The target is a response regulator receiver domain-containing protein from Rhodobacterales.

Target sequence: MIRLLHVEDDLDILEITLMALGISGEFEIKQCSSPEDALREVEQFGPDVLLLDLMMPGMSGDILLGKLRTIPSLATTTAIFMTARAQPHEIEALISKGAKDVIVKPFDALTLGDQVKAIFERA

Starting nanobody, numbered sequentially along the chain: QVQLVESGGGLVQAGGSLRLSCAASGRSFSIFDFAWFRQAPGKEREFVAAVLVGGKALYADSVKGRFTISRDNAKNTVFLQMNSLKPEDTAVYYCAAMRFPYSESGKVNKTYWGQGTQVTVSS

Modelled complex:
Amino acid sequence: MIRLLHVEDDLDILEITLMALGISGEFEIKQCSSPEDALREVEQFGPDVLLLDLMMPGMSGDILLGKLRTIPSLATTTAIFMTARAQPHEIEALISKGAKDVIVKPFDALTLGDQVKAIFERA
Amino acid sequence: QVQLVESGGGLVQAGGSLRLSCAASGRSFSIFDFAWFRQAPGKEREFVAAVLVGGKALYADSVKGRFTISRDNAKNTVFLQMNSLKPEDTAVYYCAAMRFPYSESGKVNKTYWGQGTQVTVSS
Repeated sequence: MIRLLHVEDDLDILEITLMALGISGEFEIKQCSSPEDALREVEQFGPDVLLLDLMMPGMSGDILLGKLRTIPSLATTTAIFMTARAQPHEIEALISKGAKDVIVKPFDALTLGDQVKAIFERA
Repeated sequence: QVQLVESGGGLVQAGGSLRLSCAASGRSFSIFDFAWFRQAPGKEREFVAAVLVGGKALYADSVKGRFTISRDNAKNTVFLQMNSLKPEDTAVYYCAAMRFPYSESGKVNKTYWGQGTQVTVSS
């Protein structure tokens, strides 16, 4: 089981993502509806993968990742951003901020789990 | 916390129809997302369809346009209407329920499974 922390403020996206990741059956999933909840809960959960929405009120996903990286156990945890913005320079900027990859919204609910697993397992 | 019992499977000729039911026992039926999965002999379990709390439906490409998932919150029952059945639809069909716990800090999402119902489509 791959332990996945999903951070997303949109309740519809939270629900659809939960179903999409559940389709693969390979994840133990924890969801937080705010960056603040994620910061409060992340160490106890101990994620293998951080799946972070980029555009959130109050704190963007890239700022959240920076804060999470100050936690020693998360210094190298696989991080994936979810974004509606997919221009190559935008994706490169996110990789340079410590993400392993980016998933562009809207995503395919039937393949999201396979996509996340492939990113996590990539050498 | 929820028990699921599938029914309505059977033998049917290609081009025919079946309606599967998934009866859920337990409190709070209305807060679960539900899905149908199927497993043919020698194959991995695959996603068929899902119905979310708000009624939005998702379908695998292989069944889109032929199958319809629905839920009846008053009867605590999920349905799968299967039309234009093909021999490749032959499988054990499983109902699954996924609790959506984003409002409860510290919880990990859990999937509940039924025992399955056999669908056999003869050519």

All structures and binding outcomes below are computational estimates, and none has been measured.

## Mutant 1

D33P/G106W/K107L/N109D ranks far lower than the starting sequence, which remains the parent. In the parent, binder N109 pairs its backbone with target I29 and hydrogen-bonds to target Q31. Binder D33 rests on target E15 and M19, while binder G106 and K107 graze target K30. The mutant cannot be placed reliably on the target, and no single mutation can be blamed.

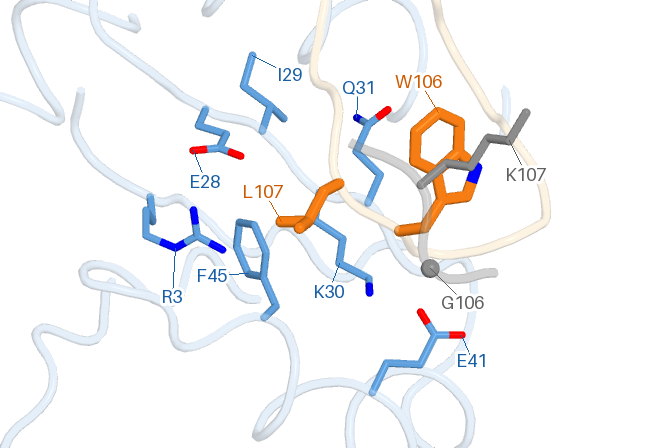
G106W/K107L is overlaid on the parent pose near target K30 and E41, with old side chains gray, new ones orange and target residues blue. Dashes in these pictures mark polar contacts in a single prediction; the text counts only contacts that most of the models share.

## Mutant 2

P101V is predicted to be very harmful and is dropped. Binder P101, in CDR3, only brushes target L18, yet valine leaves no credible binding mode. So slight a contact does not explain the loss; proline's restricted backbone may help shape the loop.

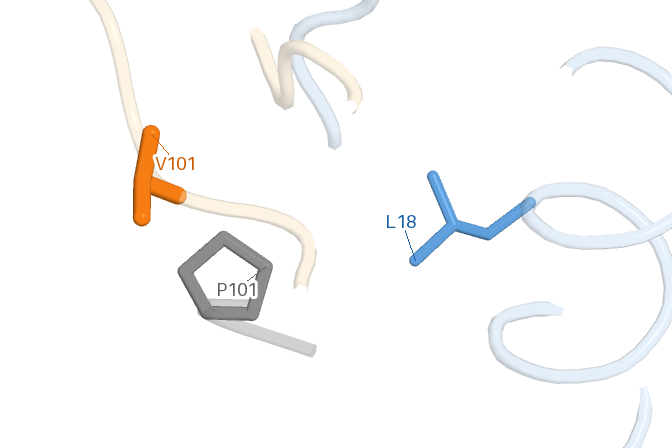
P101V is overlaid on the parent pose beside target L18.

## Mutant 3

R99L/Y102T greatly underperforms the parent sequence in silico. Binder Y102 originally lies against target L11 and L14, and binder R99 just reaches target L18. The mutations remove a charge and an aromatic ring from CDR3, but their effects cannot be separated, and the resulting complex is too uncertain to interpret.

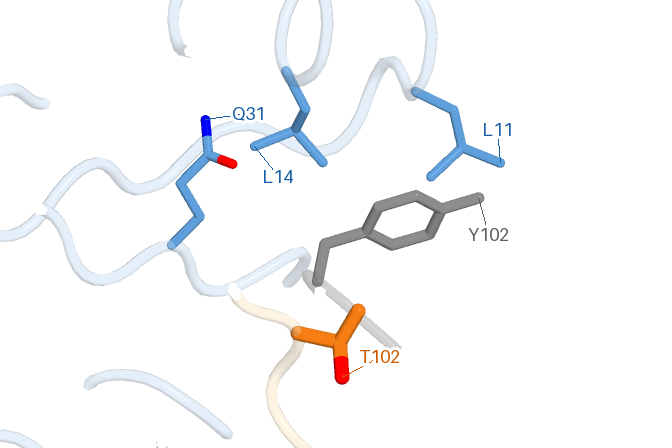
Y102T is superimposed on the parent pose near target L11, L14 and Q31.

## Mutant 4

D33I ranks higher and becomes the parent sequence. Aspartate at this CDR1 position puts a negative charge beside target E15. Isoleucine keeps the contacts with target E15 and M19 and adds L18, probably replacing repulsion with hydrophobic packing. Elsewhere, binder V53 and L58 settle against target E15 and M19, respectively, while binder Y102 leaves target L11.

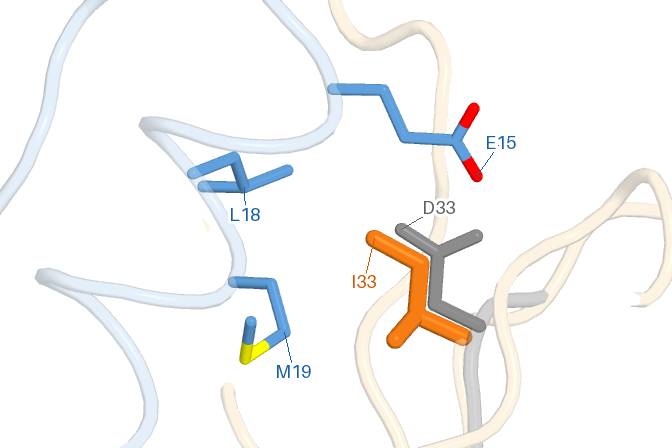
D33I is shown with target E15, L18 and M19.

## Mutant 5

With L52I, the nanobody is far less likely to bind, by the model, so leucine stays. Binder L52, in CDR2, sits against target E15 and M19, whereas the mutant finds no dependable placement. The two side chains are equal in size, which suggests that branching next to the backbone fits poorly here.

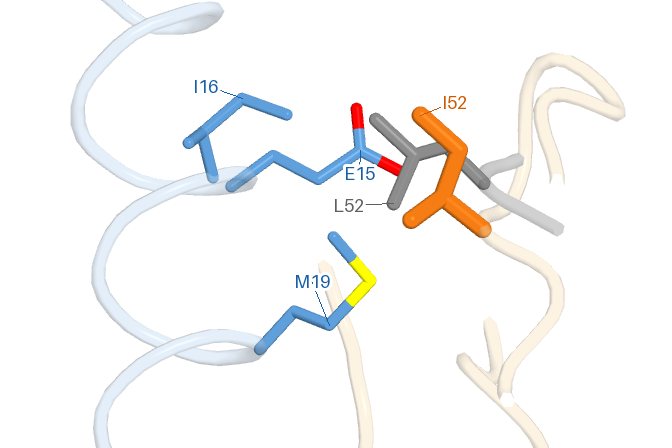
L52I is shown with target E15, I16 and M19.

## Mutant 6

L52T/F100Y ranks far lower and is discarded. In the parent sequence, binder L52 contacts target E15 and M19, and binder F100 covers target L14, E15 and L18. The mutant's contacts cannot be assigned with confidence. Both mutations add hydroxyls to largely nonpolar contacts, and threonine also branches like isoleucine, so either could be responsible.

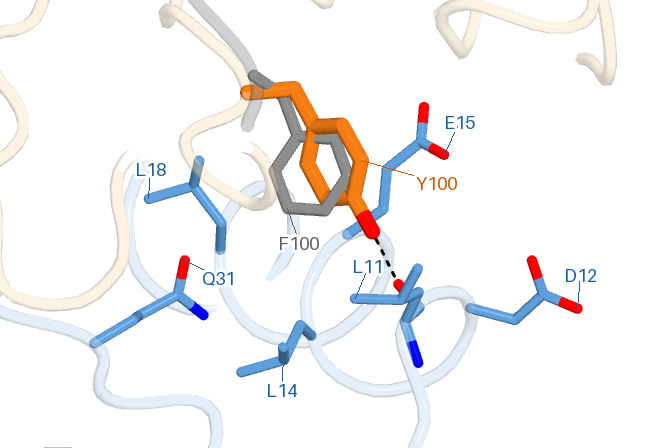
F100Y appears among target L11, L14, E15 and L18.

## Mutant 7

The CDR2 pair L52V/L58V underperforms in silico and is not kept. Binder V58 still meets target M19, but binder V52 loses that methionine and retains only target E15. Shorter reach at position 52 is a plausible cause, although the pair does not isolate it.

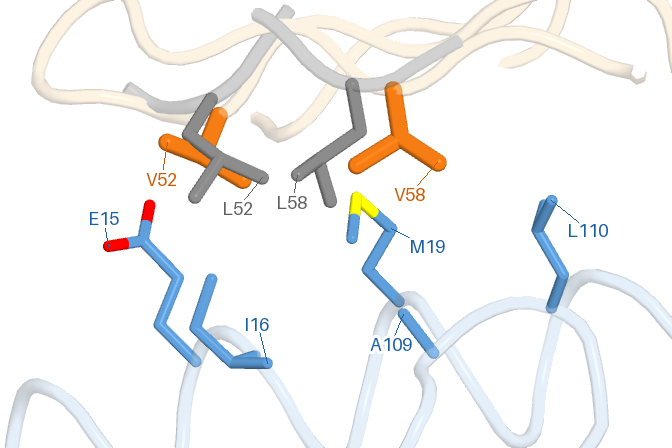
L52V/L58V is shown with target E15, M19 and A109.

## Mutant 8

L58F/Y102V/S103G/E104S outperforms the parent sequence in silico, and all four mutations carry forward. Binder F58 keeps the contact with target M19, and aromatic rings generally pair well with methionine. In CDR3, V102 is peripheral, G103 and S104 have no stable contacts, and hydrogen bonds to target K30 and E41 disappear. Better packing may outweigh those losses, but the credit belongs to the set.

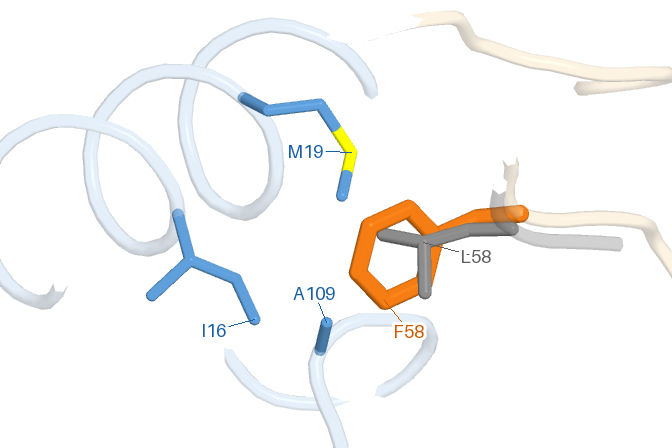
L58F is shown beside target I16, M19 and A109.

## Mutant 9

V102F is predicted to be harmless but brings no gain, so valine stays. Binder V102 skims target L14 and Q31, while phenylalanine makes no persistent contact. This side chain appears to contribute little to the interface.

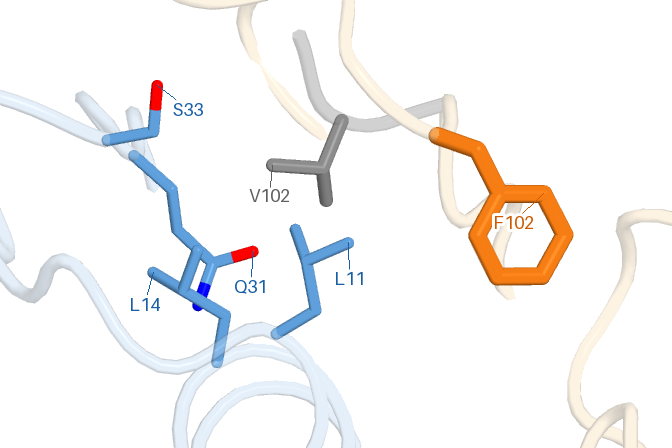
V102F appears with target L11, L14 and Q31.

## Mutant 10

V108I ranks about level with the parent sequence and is not adopted. Both residues at this CDR3 position lean on target E28 and F45, so the extra carbon seems to fit without finding a new partner.

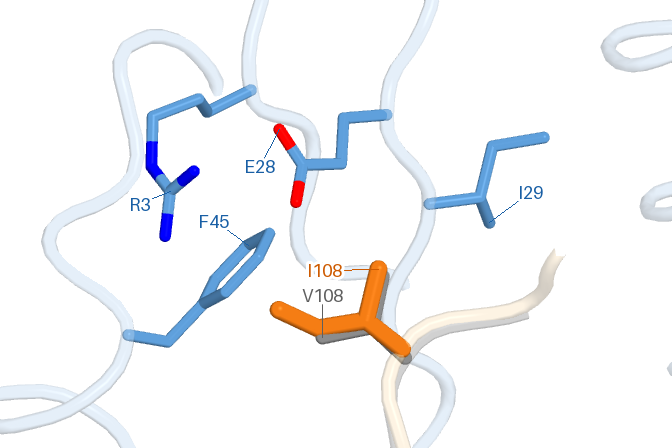
V108I is shown with target E28, I29 and F45.

## Mutant 11

I33V/F58R/R99I/F100P is much less likely to bind, by the model, and is rejected. In the parent sequence, binder I33, F58 and F100 together cover target L14, E15, L18 and M19, with binder R99 at the margin. No reliable complex emerges for the mutant, perhaps because packing from all three CDRs is disturbed at once.

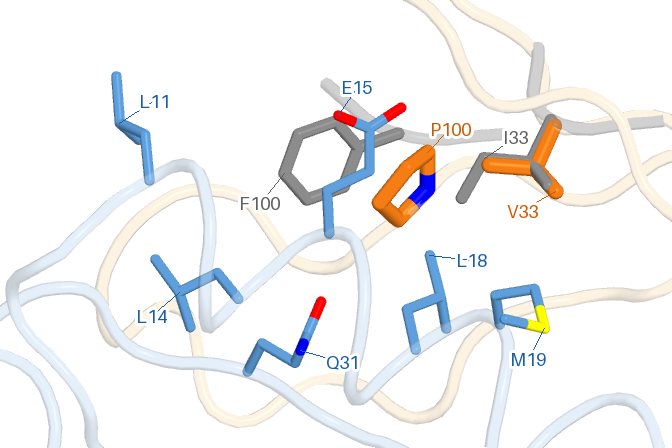
I33V/F100P is overlaid on the parent pose near target L14, E15, L18 and M19.

## Mutant 12

F34V/K56E is predicted to be helpful and enters the parent sequence. Neither binder position, 34 in CDR1 or 56 in CDR2, contacts the target steadily before or after. Binder V108 gains target K30, while binder M98 loses target M19. These shifts do not clearly explain the gain, which may arise indirectly through loop shape or charge.

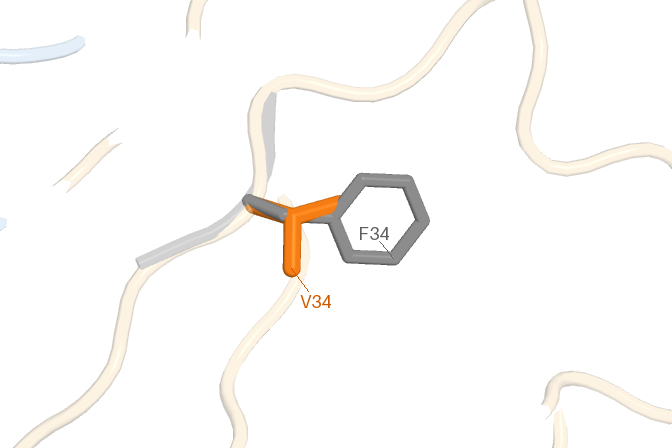
F34V is shown with no target residue near enough to draw.

## Mutant 13

G54S/V108P ranks lower, leaving the parent sequence unchanged. Binder position 54 grazes target E15 with either residue. Binder V108, however, lies against target E28, K30 and F45, whereas proline only brushes target I29. The backbone hydrogen bond from binder G106 to target K30 also goes. Proline is thus the likelier cause, though it is not tested alone.

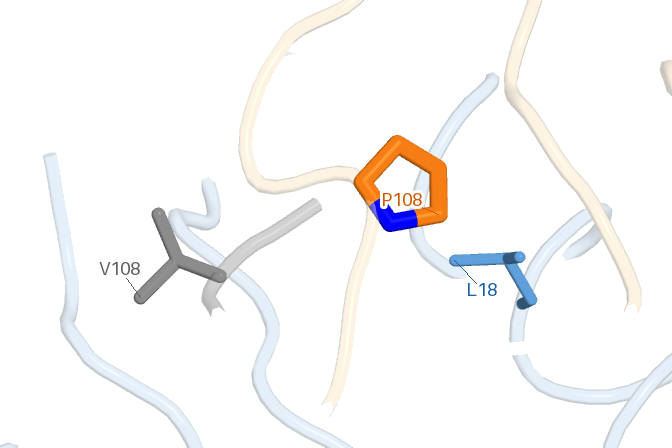
V108P is shown with target L18, the old binder overlaid on the new pose.

## Mutant 14

S105G makes little difference in silico, and serine is retained. Glycine gives up this CDR3 residue's hydrogen bond to target E41, and binder V108 loses target K30. Neither contact appears essential, perhaps because water readily satisfies such charged surface residues.

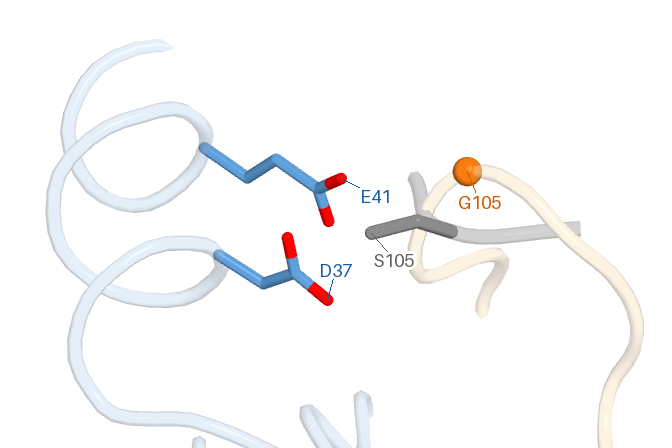
S105G is shown near target D37 and E41.

## Mutant 15

I33P/E56R/V102P/G106D is predicted to be harmful and is set aside. Binder P33 keeps target E15 and M19 but loses L18, and binder F58 leaves target M19. Binder R56 grazes target I16, binder P102 meets target Q31, and binder D106 preserves the backbone hydrogen bond to target K30. The lost packing may outweigh the gains, which include binder A35 and M98 on target M19, but the four effects are confounded.

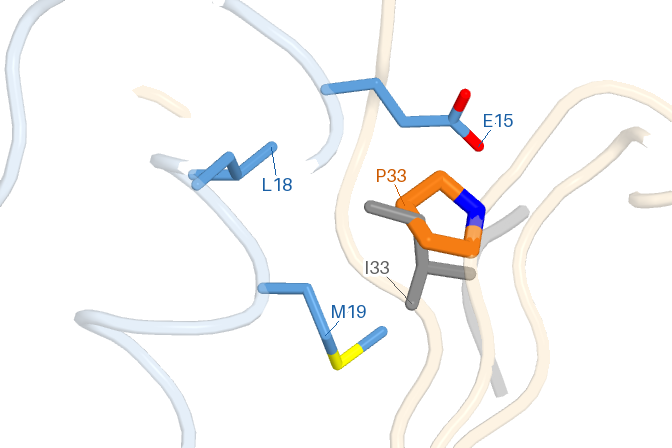
I33P is shown with target E15, L18 and M19.

## Final design

The best design is mutant 12, which carries D33I/F34V/K56E/L58F/Y102V/S103G/E104S. It ranks far higher than the starting nanobody, and its interface is predicted with confidence.

Final sequence: QVQLVESGGGLVQAGGSLRLSCAASGRSFSIFIVAWFRQAPGKEREFVAAVLVGGEAFYADSVKGRFTISRDNAKNTVFLQMNSLKPEDTAVYYCAAMRFPVGSSGKVNKTYWGQGTQVTVSS

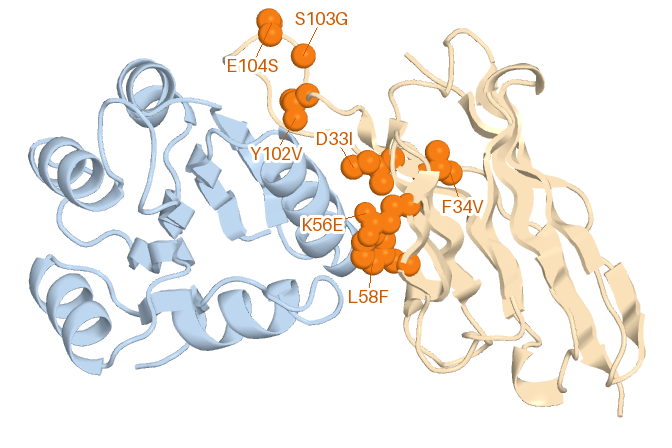
The final complex shows the target in pale blue and the binder in pale orange, with side chains changed from the start as orange spheres.

## What the predictions favor

The predictions favor nonpolar coverage of the target's helical face from L11 to I23. On the binder, this means isoleucine at 33 against target E15, L18 and M19, leucine at 52 and phenylalanine at 58 around target M19, and phenylalanine at 100 across target L11, L14 and L18. Binder framework residues F37 and F47, never varied, cover target I23.

Alongside the helix, binder N109 pairs its backbone with the target strand at I29, and valine or isoleucine at binder position 108 suits target E28 and F45. Binder positions 102 and 105 tolerate some change.

The model disfavors an acidic side chain at binder position 33, branching near the backbone at 52, and valine in place of P101. Proline at 108 and tyrosine or proline at 100 are also best avoided, although that evidence comes only from combined mutations.